The starting design is a 78-residue helical minibinder that lays its third and fourth helices against a response regulator receiver protein from Nostoc.

Target: MLKSSNDLHPNKDRKLLEEIPPKKLLSLKGLKVLAVDDNEDCLCIIAFVLEDYQAQIKRALSADEAIEAVVEWKPDILISDIAMPGKDGYSLIRSIRKKEILEGGFLPAVALTSYWCQDELDQAMDAGFQKLIRKPFEADELVAILIKLTQDT

Starting binder: SEMTPEQRLERVQSHEYAQGFVRRVLRKVKKHGLTSSKDIFDQLRKEAAKEDLNDDEVFILQAKLVRQYRADQRAAAQ

The predicted pose of the binder on its target:
Amino acid sequence: MLKSSNDLHPNKDRKLLEEIPPKKLLSLKGLKVLAVDDNEDCLCIIAFVLEDYQAQIKRALSADEAIEAVVEWKPDILISDIAMPGKDGYSLIRSIRKKEILEGGFLPAVALTSYWCQDELDQAMDAGFQKLIRKPFEADELVAILIKLTQDT
Amino acid sequence: SEMTPEQRLERVQSHEYAQGFVRRVLRKVKKHGLTSSKDIFDQLRKEAAKEDLNDDEVFILQAKLVRQYRADQRAAAQ
């Protein structure tokens, strides 16, 4: 039944972390993060933040590149912009969720947006994202979300 | 006399303004020994507040800051 390294057991019903250790105790070492955005500036910012916490980051400039990386690199978590030309972030995450229905596994996913509103939150959740973050985001906000989504409780 | 939203955005994309802003931030980053992404971005926001920059302008300048910061670190390591 279990098929891949990305078949980590995130607990979608897990309690929110009410307490996060001090930053210097936090580490994302060993965590494989796939960051998807057609805007290289956003990828640069994400990489800058995540490297500070020792995460492994792979960048994709399109949904098609991201799908290749999901198959070949098997990330532990996805960060994806919604507004991308061609296949957008909704199309990307729907493709991933469809493969998971057929093959098993679950890839936690965070959406990025220039707008944050209830309608866009609802759309992101319906498409299969677990969190929606507004750009620009704070470094500790991003890290806290990745920790919450990749801890299994 | 007042800049439009489009003119404000074009200003922060200009090399002259962006380079001046980034150099001011990096001088304070070095002065205070800031090394974490959080502290460096906090410093950028402090400088952005002095110029009443909005979120879109901050986002543009964050990327330019990161690129210059890394370039400076590489130069210092040589």
């Amino acid at each position: 039944m279990l098929k891949s390294s990305n078949d980590l057991h995130p607990n979608k019903d897990r309690k929110l972390l009410e307490e996060i250790p001090p930053k210097k105790l936090l580490s994302l070492k060993g965590l494989k993060v796939l960051a998807v955005d057609d805007n290289e500036d956003c990828l640069c910012i994400i990489a800058f933040v995540l490297e500070d916490y020792q995460a492994q980051i792979k960048r994709a400039l399109s949904a098609d590149e991201a799908i290749e990386a999901v198959v070949e690199w098997k990330p532990d978590i996805l960060i994806s912009d919604i507004a991308m030309p061609g296949k957008d972030g909704y199309s990307l995450i729907r493709s991933i969720r469809k493969k998971e229905i057929l093959e098993g596994g679950f890839l936690p996913a965070v959406a990025l947006t220039s707008y944050w509103c209830q309608d866009e939150l609802d759309q992101a959740m319906d498409a299969g994202f677990q969190k929606l973050i507004r750009k620009p985001f704070e470094a500790d906000e991003l890290v806290a979300i990745l920790i919450k989504l990749t801890q299994d409780t | 006399s007042e800049m439009t939203p489009e003119q404000r955005l074009e200003r922060v994309q200009s090399h002259e303004y962006a380079q001046g802003f980034v150099r001011r931030v990096l001088r304070k980053v070095k002065k205070h020994g800031l090394t974490s992404s959080k502290d460096i971005f906090d410093q950028l926001r402090k400088e952005a507040a002095k110029e009443d920059l909005n979120d879109d302008e901050v986002f543009i300048l964050q990327a330019k800051l990161v690129r210059q910061y890394r370039a400076d670190q590489r130069a210092a390591a040589q």

Every structure and outcome here is computed, and none comes from a binding measurement.

Binder F41, F59, A63 and V66 cover a hydrophobic patch around target I45 and F48, while binder S37 hydrogen-bonds to target D52. Around the rim, binder R45, D55, R67 and R70 form salt bridges with target E138, R134, D41 and E51, respectively. This design is the first lead, and all mutations are in the binder.

## Variant 1

V66A/R67E/R70K/D72N alters helix 4, where V66 touches target C44 and F48, the arginines pair with target D41 and E51, and D72 has no steady partner. The variant ranks lower. Both salt bridges disappear and E67 puts a negative charge beside target D41, a likely source of repulsion.

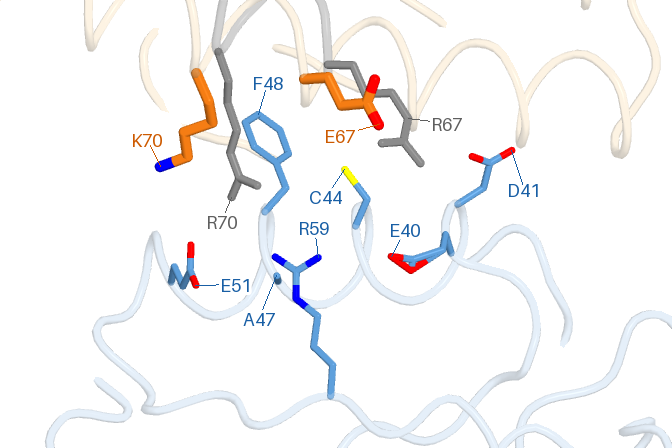
R70K and R67E near target D41, F48 and E51, with old side chains gray, new ones orange and target residues blue. Here and below, any dashes link polar atoms that lie close in one sampled model; the discussion ignores those that don't recur across predictions.

## Variant 2

S36Q/A63V/V66F changes a peripheral loop serine and two residues lying against target D41, C44, I45 and F48. Predicted binding is much weaker. No reliable pose emerges, so crowding by the larger side chains is only a guess.

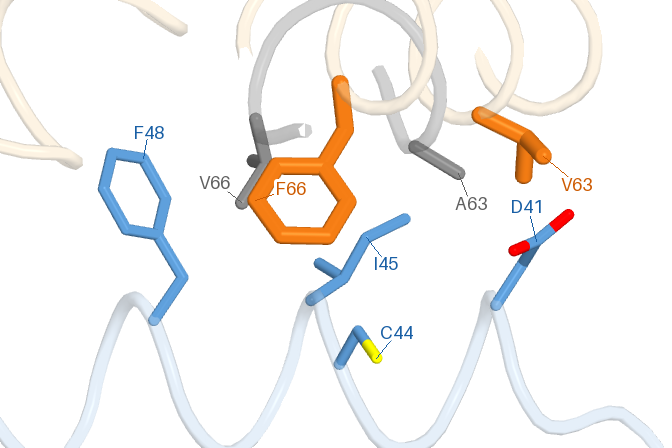
V66F and A63V with target D41, C44, I45 and F48.

## Variant 3

L44V/F59I/V66A shrinks three side chains. L44 has no steady contact, F59 meets target C42, I45, K135 and P136, and V66 meets target C44 and F48. This ranks higher and becomes the current lead.

I59 and A66 give up the target cysteines but keep their other partners, while binder R45 and R70 gain hydrogen bonds to the backbone of target F137 and F48. Less bulk may let the helices settle better, though no single mutation can take the credit.

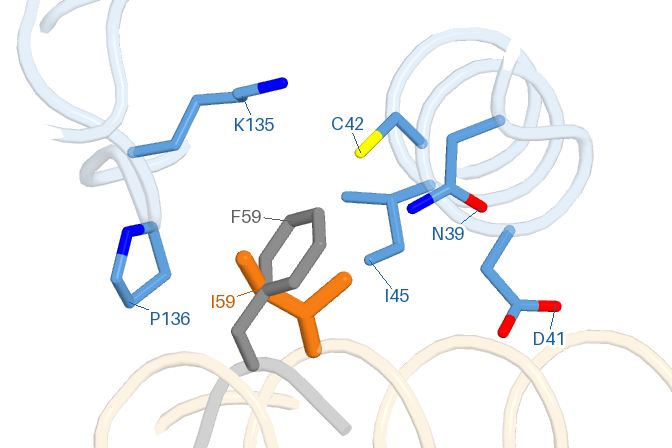
F59I among target C42, I45, K135 and P136.

## Variant 4

S37Y/I40Y/D55L/I59L affects both ends of the interface: S37 and I40 by target F48, D55 and I59 by target P136. It is predicted to bind far worse. The binder shifts to another surface, around target K98, I101 and F106, perhaps because the tyrosines cannot fit the original site.

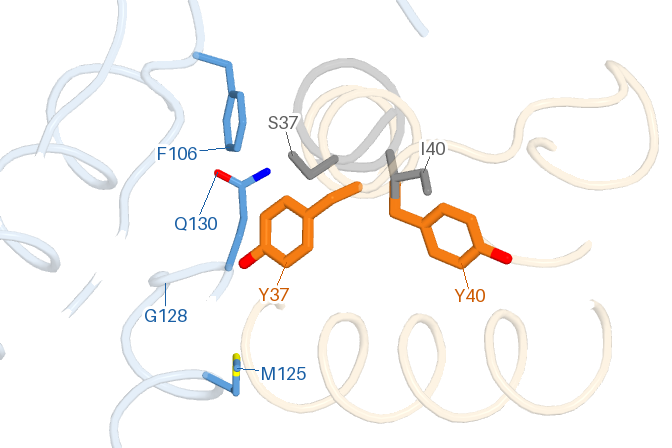
S37Y and I40Y near target F106 and Q130, with the old binder laid onto the new pose.

## Variant 5

In T35R/S37H/D55I, the outgoing T35 grazes target D52, S37 hydrogen-bonds to it, and D55 rests on target P136. The result ranks far lower. The binder cannot be placed with confidence; one possibility is that histidine is too large for the serine's spot.

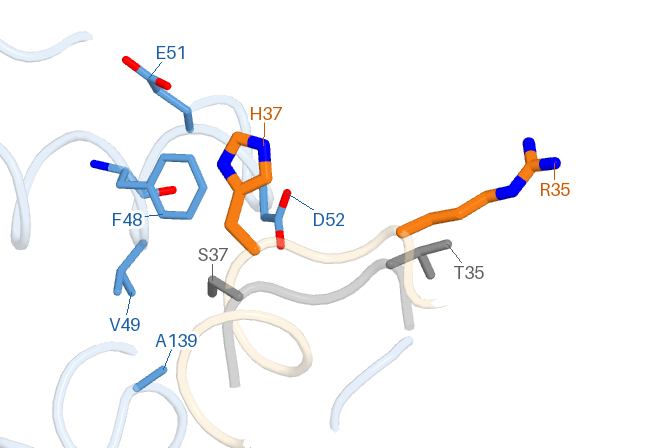
S37H and T35R with target F48, V49 and D52.

## Variant 6

H15P/A18G/D42R/V58I replaces three residues without steady target contacts, plus D42, which sits near the like charge of target E138. The set is predicted to boost binding and is carried forward as the current lead.

R42 now forms a salt bridge with target E138, and I58 reaches target P136. Binder K38 also pairs with target D140, and binder R45 hydrogen-bonds to the target P136 backbone. Turning repulsion into attraction probably helps, although the four mutations are not separated here.

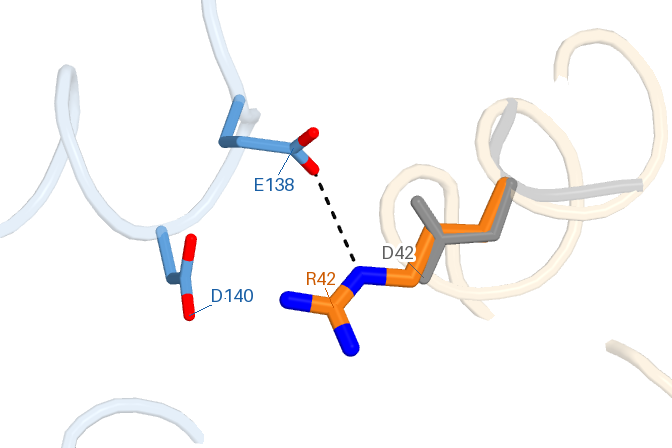
D42R beside target E138 and D140.

## Variant 7

I40V/A63D/R70H changes two neighbors of target F48, including the arginine paired with target E51 and D52, along with A63, which nestles against target D41, C44 and I45. Predicted binding is far weaker, with no dependable pose. Forcing an acid against target D41 while removing salt bridges could explain it.

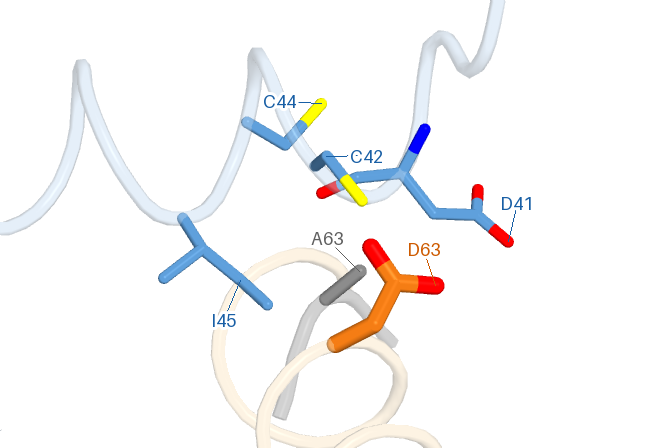
A63D with target D41, C44 and I45.

## Variant 8

S37N/R42Q/D55E/Q62I swaps the partners of target D52, E138, R134 and I45, in that order. It ranks far below the current lead. Q42 loses the salt bridge, while the other three keep their main partners. That loss may contribute, but the contacts do not fully explain so large a drop.

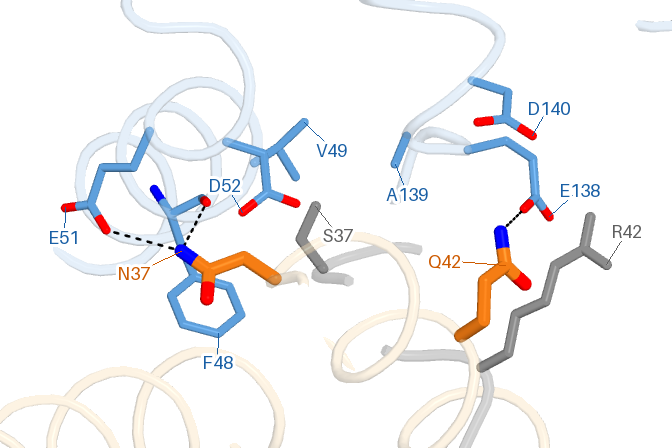
S37N and R42Q near target F48, D52 and E138.

## Variant 9

With I60V/Y69F/Q73A, the only firm contact involved is Y69 against target F48. Predicted binding is about the same, and the lead stays. F69 still meets that ring, suggesting the tyrosine hydroxyl is dispensable.

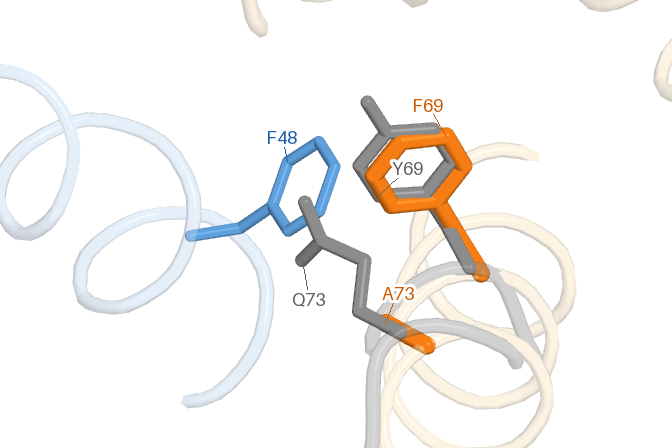
Y69F and Q73A with target F48.

## Variant 10

T35I/R45S/D55P/A63P replaces a loop threonine, the partners of target E138 and R134, and the alanine over target C44. This variant is predicted to bind much worse. Both salt bridges go, and binder I59 loses target I45. Proline, lacking a backbone NH, probably also distorts helix 4 at position 63.

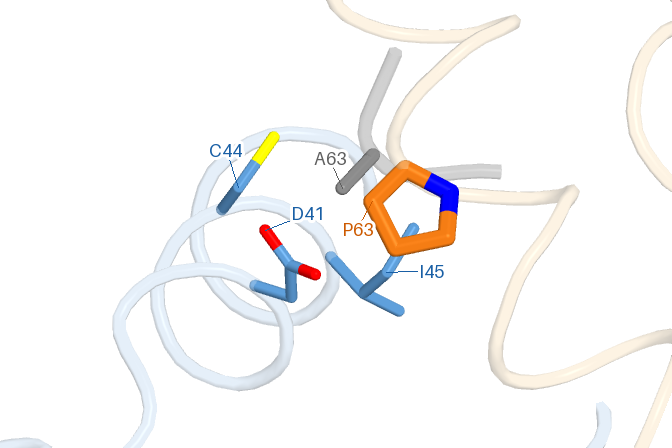
A63P near target D41, C44 and I45.

## Variant 11

Before F41V/D55S/A66T/R67Q, binder F41 spans target I45, F48 and V49, A66 touches target F48, and D55 and R67 pair with target R134 and D41. The mutations are predicted to diminish binding. V41 reaches only target F48 and both pairs break, so thinner packing and lost charges likely share the blame.

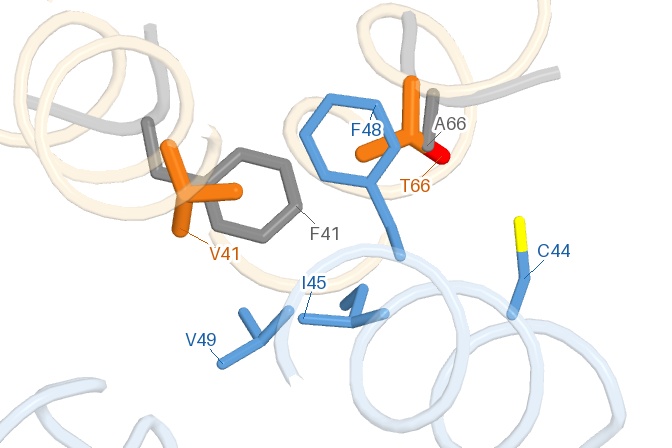
F41V and A66T against target I45, F48 and V49.

## Variant 12

R45Q/N54D/I60V removes an arginine bonded to target P136 and E138; the other two positions have little or no contact. The ranking is essentially unchanged, so the lead is kept. Q45 only brushes target P136, but binder R42 may be enough to satisfy target E138.

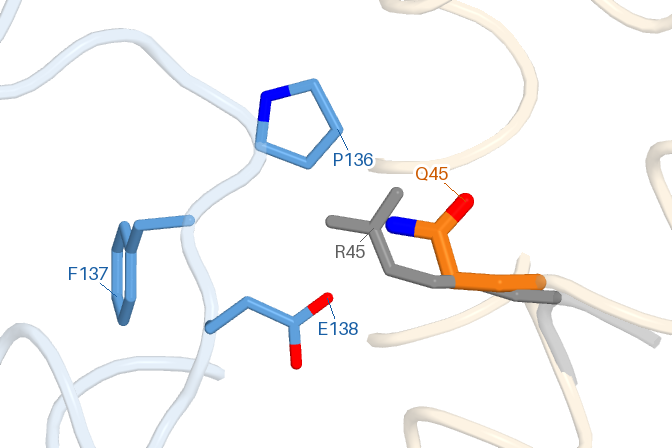
R45Q beside target P136, F137 and E138.

## Variant 13

F41I/I60L/R67T replaces the ring on the target's hydrophobic patch, the marginal I60, and the arginine paired with target D41. Predicted binding is weaker. I41 keeps target F48 but misses I45 and V49, and T67 makes no salt bridge. A branched side chain seems unable to match the ring's reach.

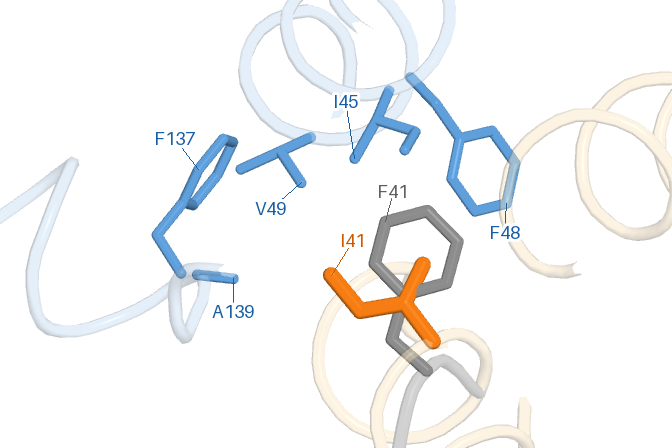
F41I with target I45, F48 and V49.

## Variant 14

D55A/R67H/Y69F changes the partners of target R134, D41 and F48. It ranks lower. F69 holds its contact, whereas A55 and H67 hardly reach the target. Since Y69F is tolerated in variant 9, the two missing salt bridges are the likelier cause.

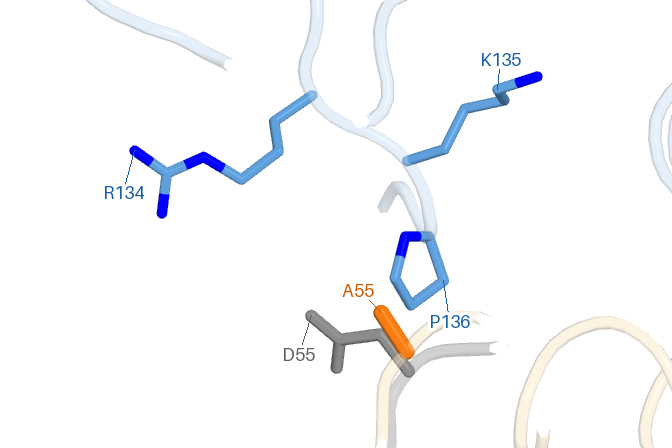
D55A near target R134, K135 and P136.

## Variant 15

G18A/I59W/A66I enlarges a noncontacting glycine, the isoleucine between target I45 and P136, and the alanine on target F48. The design ranks much lower. W59 and I66 touch more of the target, yet binder R45 loses its backbone hydrogen bond and binder A63 loses target C44. The added bulk may prop the interface open.

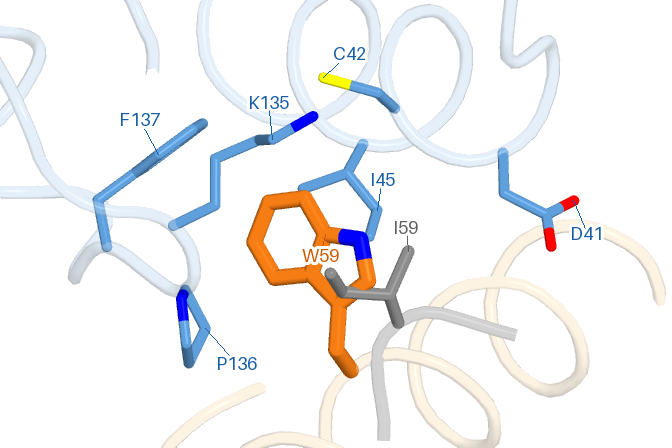
I59W among target C42, I45, P136 and F137.

## Variant 16

S37Y/I59W/A63N puts larger residues where S37 meets target D52 and where I59 and A63 flank target I45. Binding is predicted to be far worse. There is no trustworthy pose to inspect, though overcrowding would fit earlier results.

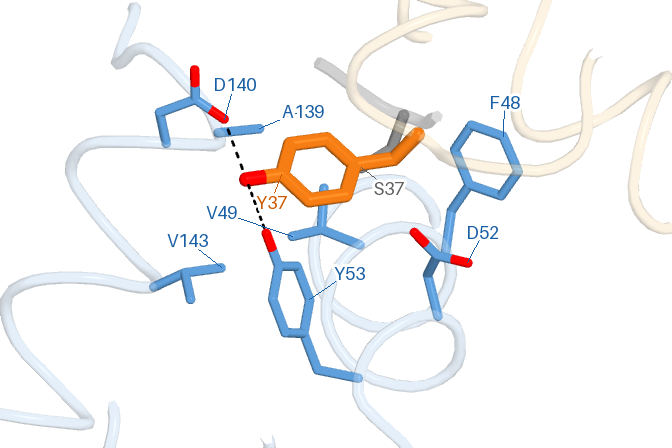
S37Y with target F48, V49 and D52.

## Variant 17

R42H/A63T/Y69W alters the bridge to target E138, the alanine against target D41, C44 and I45, and the ring on target F48. It ranks far lower. W69 keeps its contact, H42 has no steady partner, and T63 retains only target D41. Threonine may be too bulky there, compounding the lost charge.

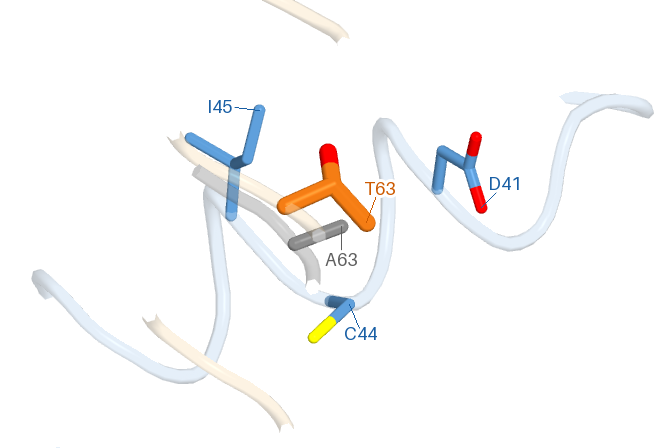
A63T beside target D41, C44 and I45.

## Variant 18

G18A/R42D/I59L reverts the noncontacting G18 and the partner of target E138, and reshapes the residue on target I45, K135 and P136. The combination is predicted to diminish binding. D42 again faces a like charge and L59 slips off target P136, either of which could be responsible.

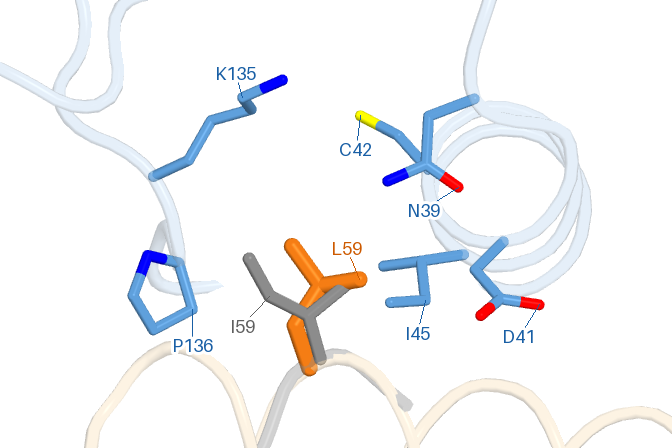
I59L near target D41, I45, K135 and P136.

## Variant 19

S36P/F41V/R42H/I60V changes two marginal residues, the ring over target I45, F48 and V49, and the arginine at target E138. Predicted binding is weaker. P36 meets target D52 and H42 hydrogen-bonds to target E138, but V41 merely skims the surface. The new contacts apparently cannot replace the ring and the salt bridge.

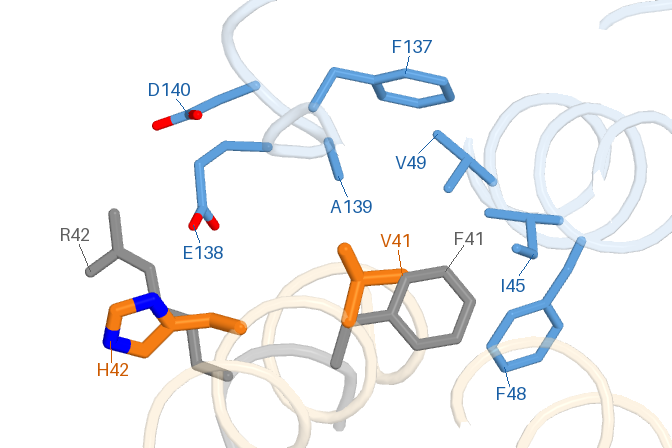
F41V and R42H with target I45, V49 and E138.

## What the predictions favor

The best design overall is variant 6, which combines L44V/F59I/V66A with H15P/A18G/D42R/V58I. It ranks higher than the start, and its interface is confidently predicted.

Final binder: SEMTPEQRLERVQSPEYGQGFVRRVLRKVKKHGLTSSKDIFRQVRKEAAKEDLNDDEIIILQAKLARQYRADQRAAAQ

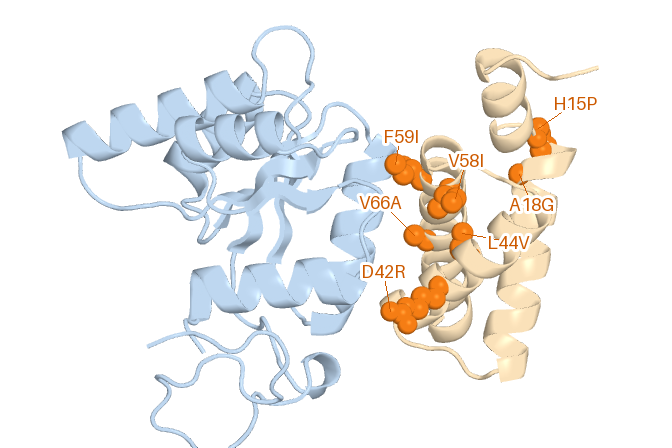
The final complex, with the target pale blue, the binder pale orange and side chains that differ from the start as orange spheres.

Because mutations arrive in groups, preferences at single positions are inferences. Over target I45, F48 and V49, the predictions favor an aromatic ring at binder position 41 with compact residues around it: serine at 37 to hydrogen-bond with target D52, and alanine at 63 and 66. Medium hydrophobic side chains, here isoleucines at binder 58 and 59, suit target P136.

Around the mostly acidic rim, they favor complementary charges: binder K38, R42, R67 and R70 facing target D140, E138, D41 and E51/D52, plus binder D55 facing target R134. Binder position 45 appears to tolerate glutamine when R42 is present, and position 69 accepts phenylalanine.

On the binder, the predictions argue against acids at 42 or 67, smaller side chains at 41, anything larger at 37 or 63, and added bulk at 59 and 66, even when that bulk touches more of the target.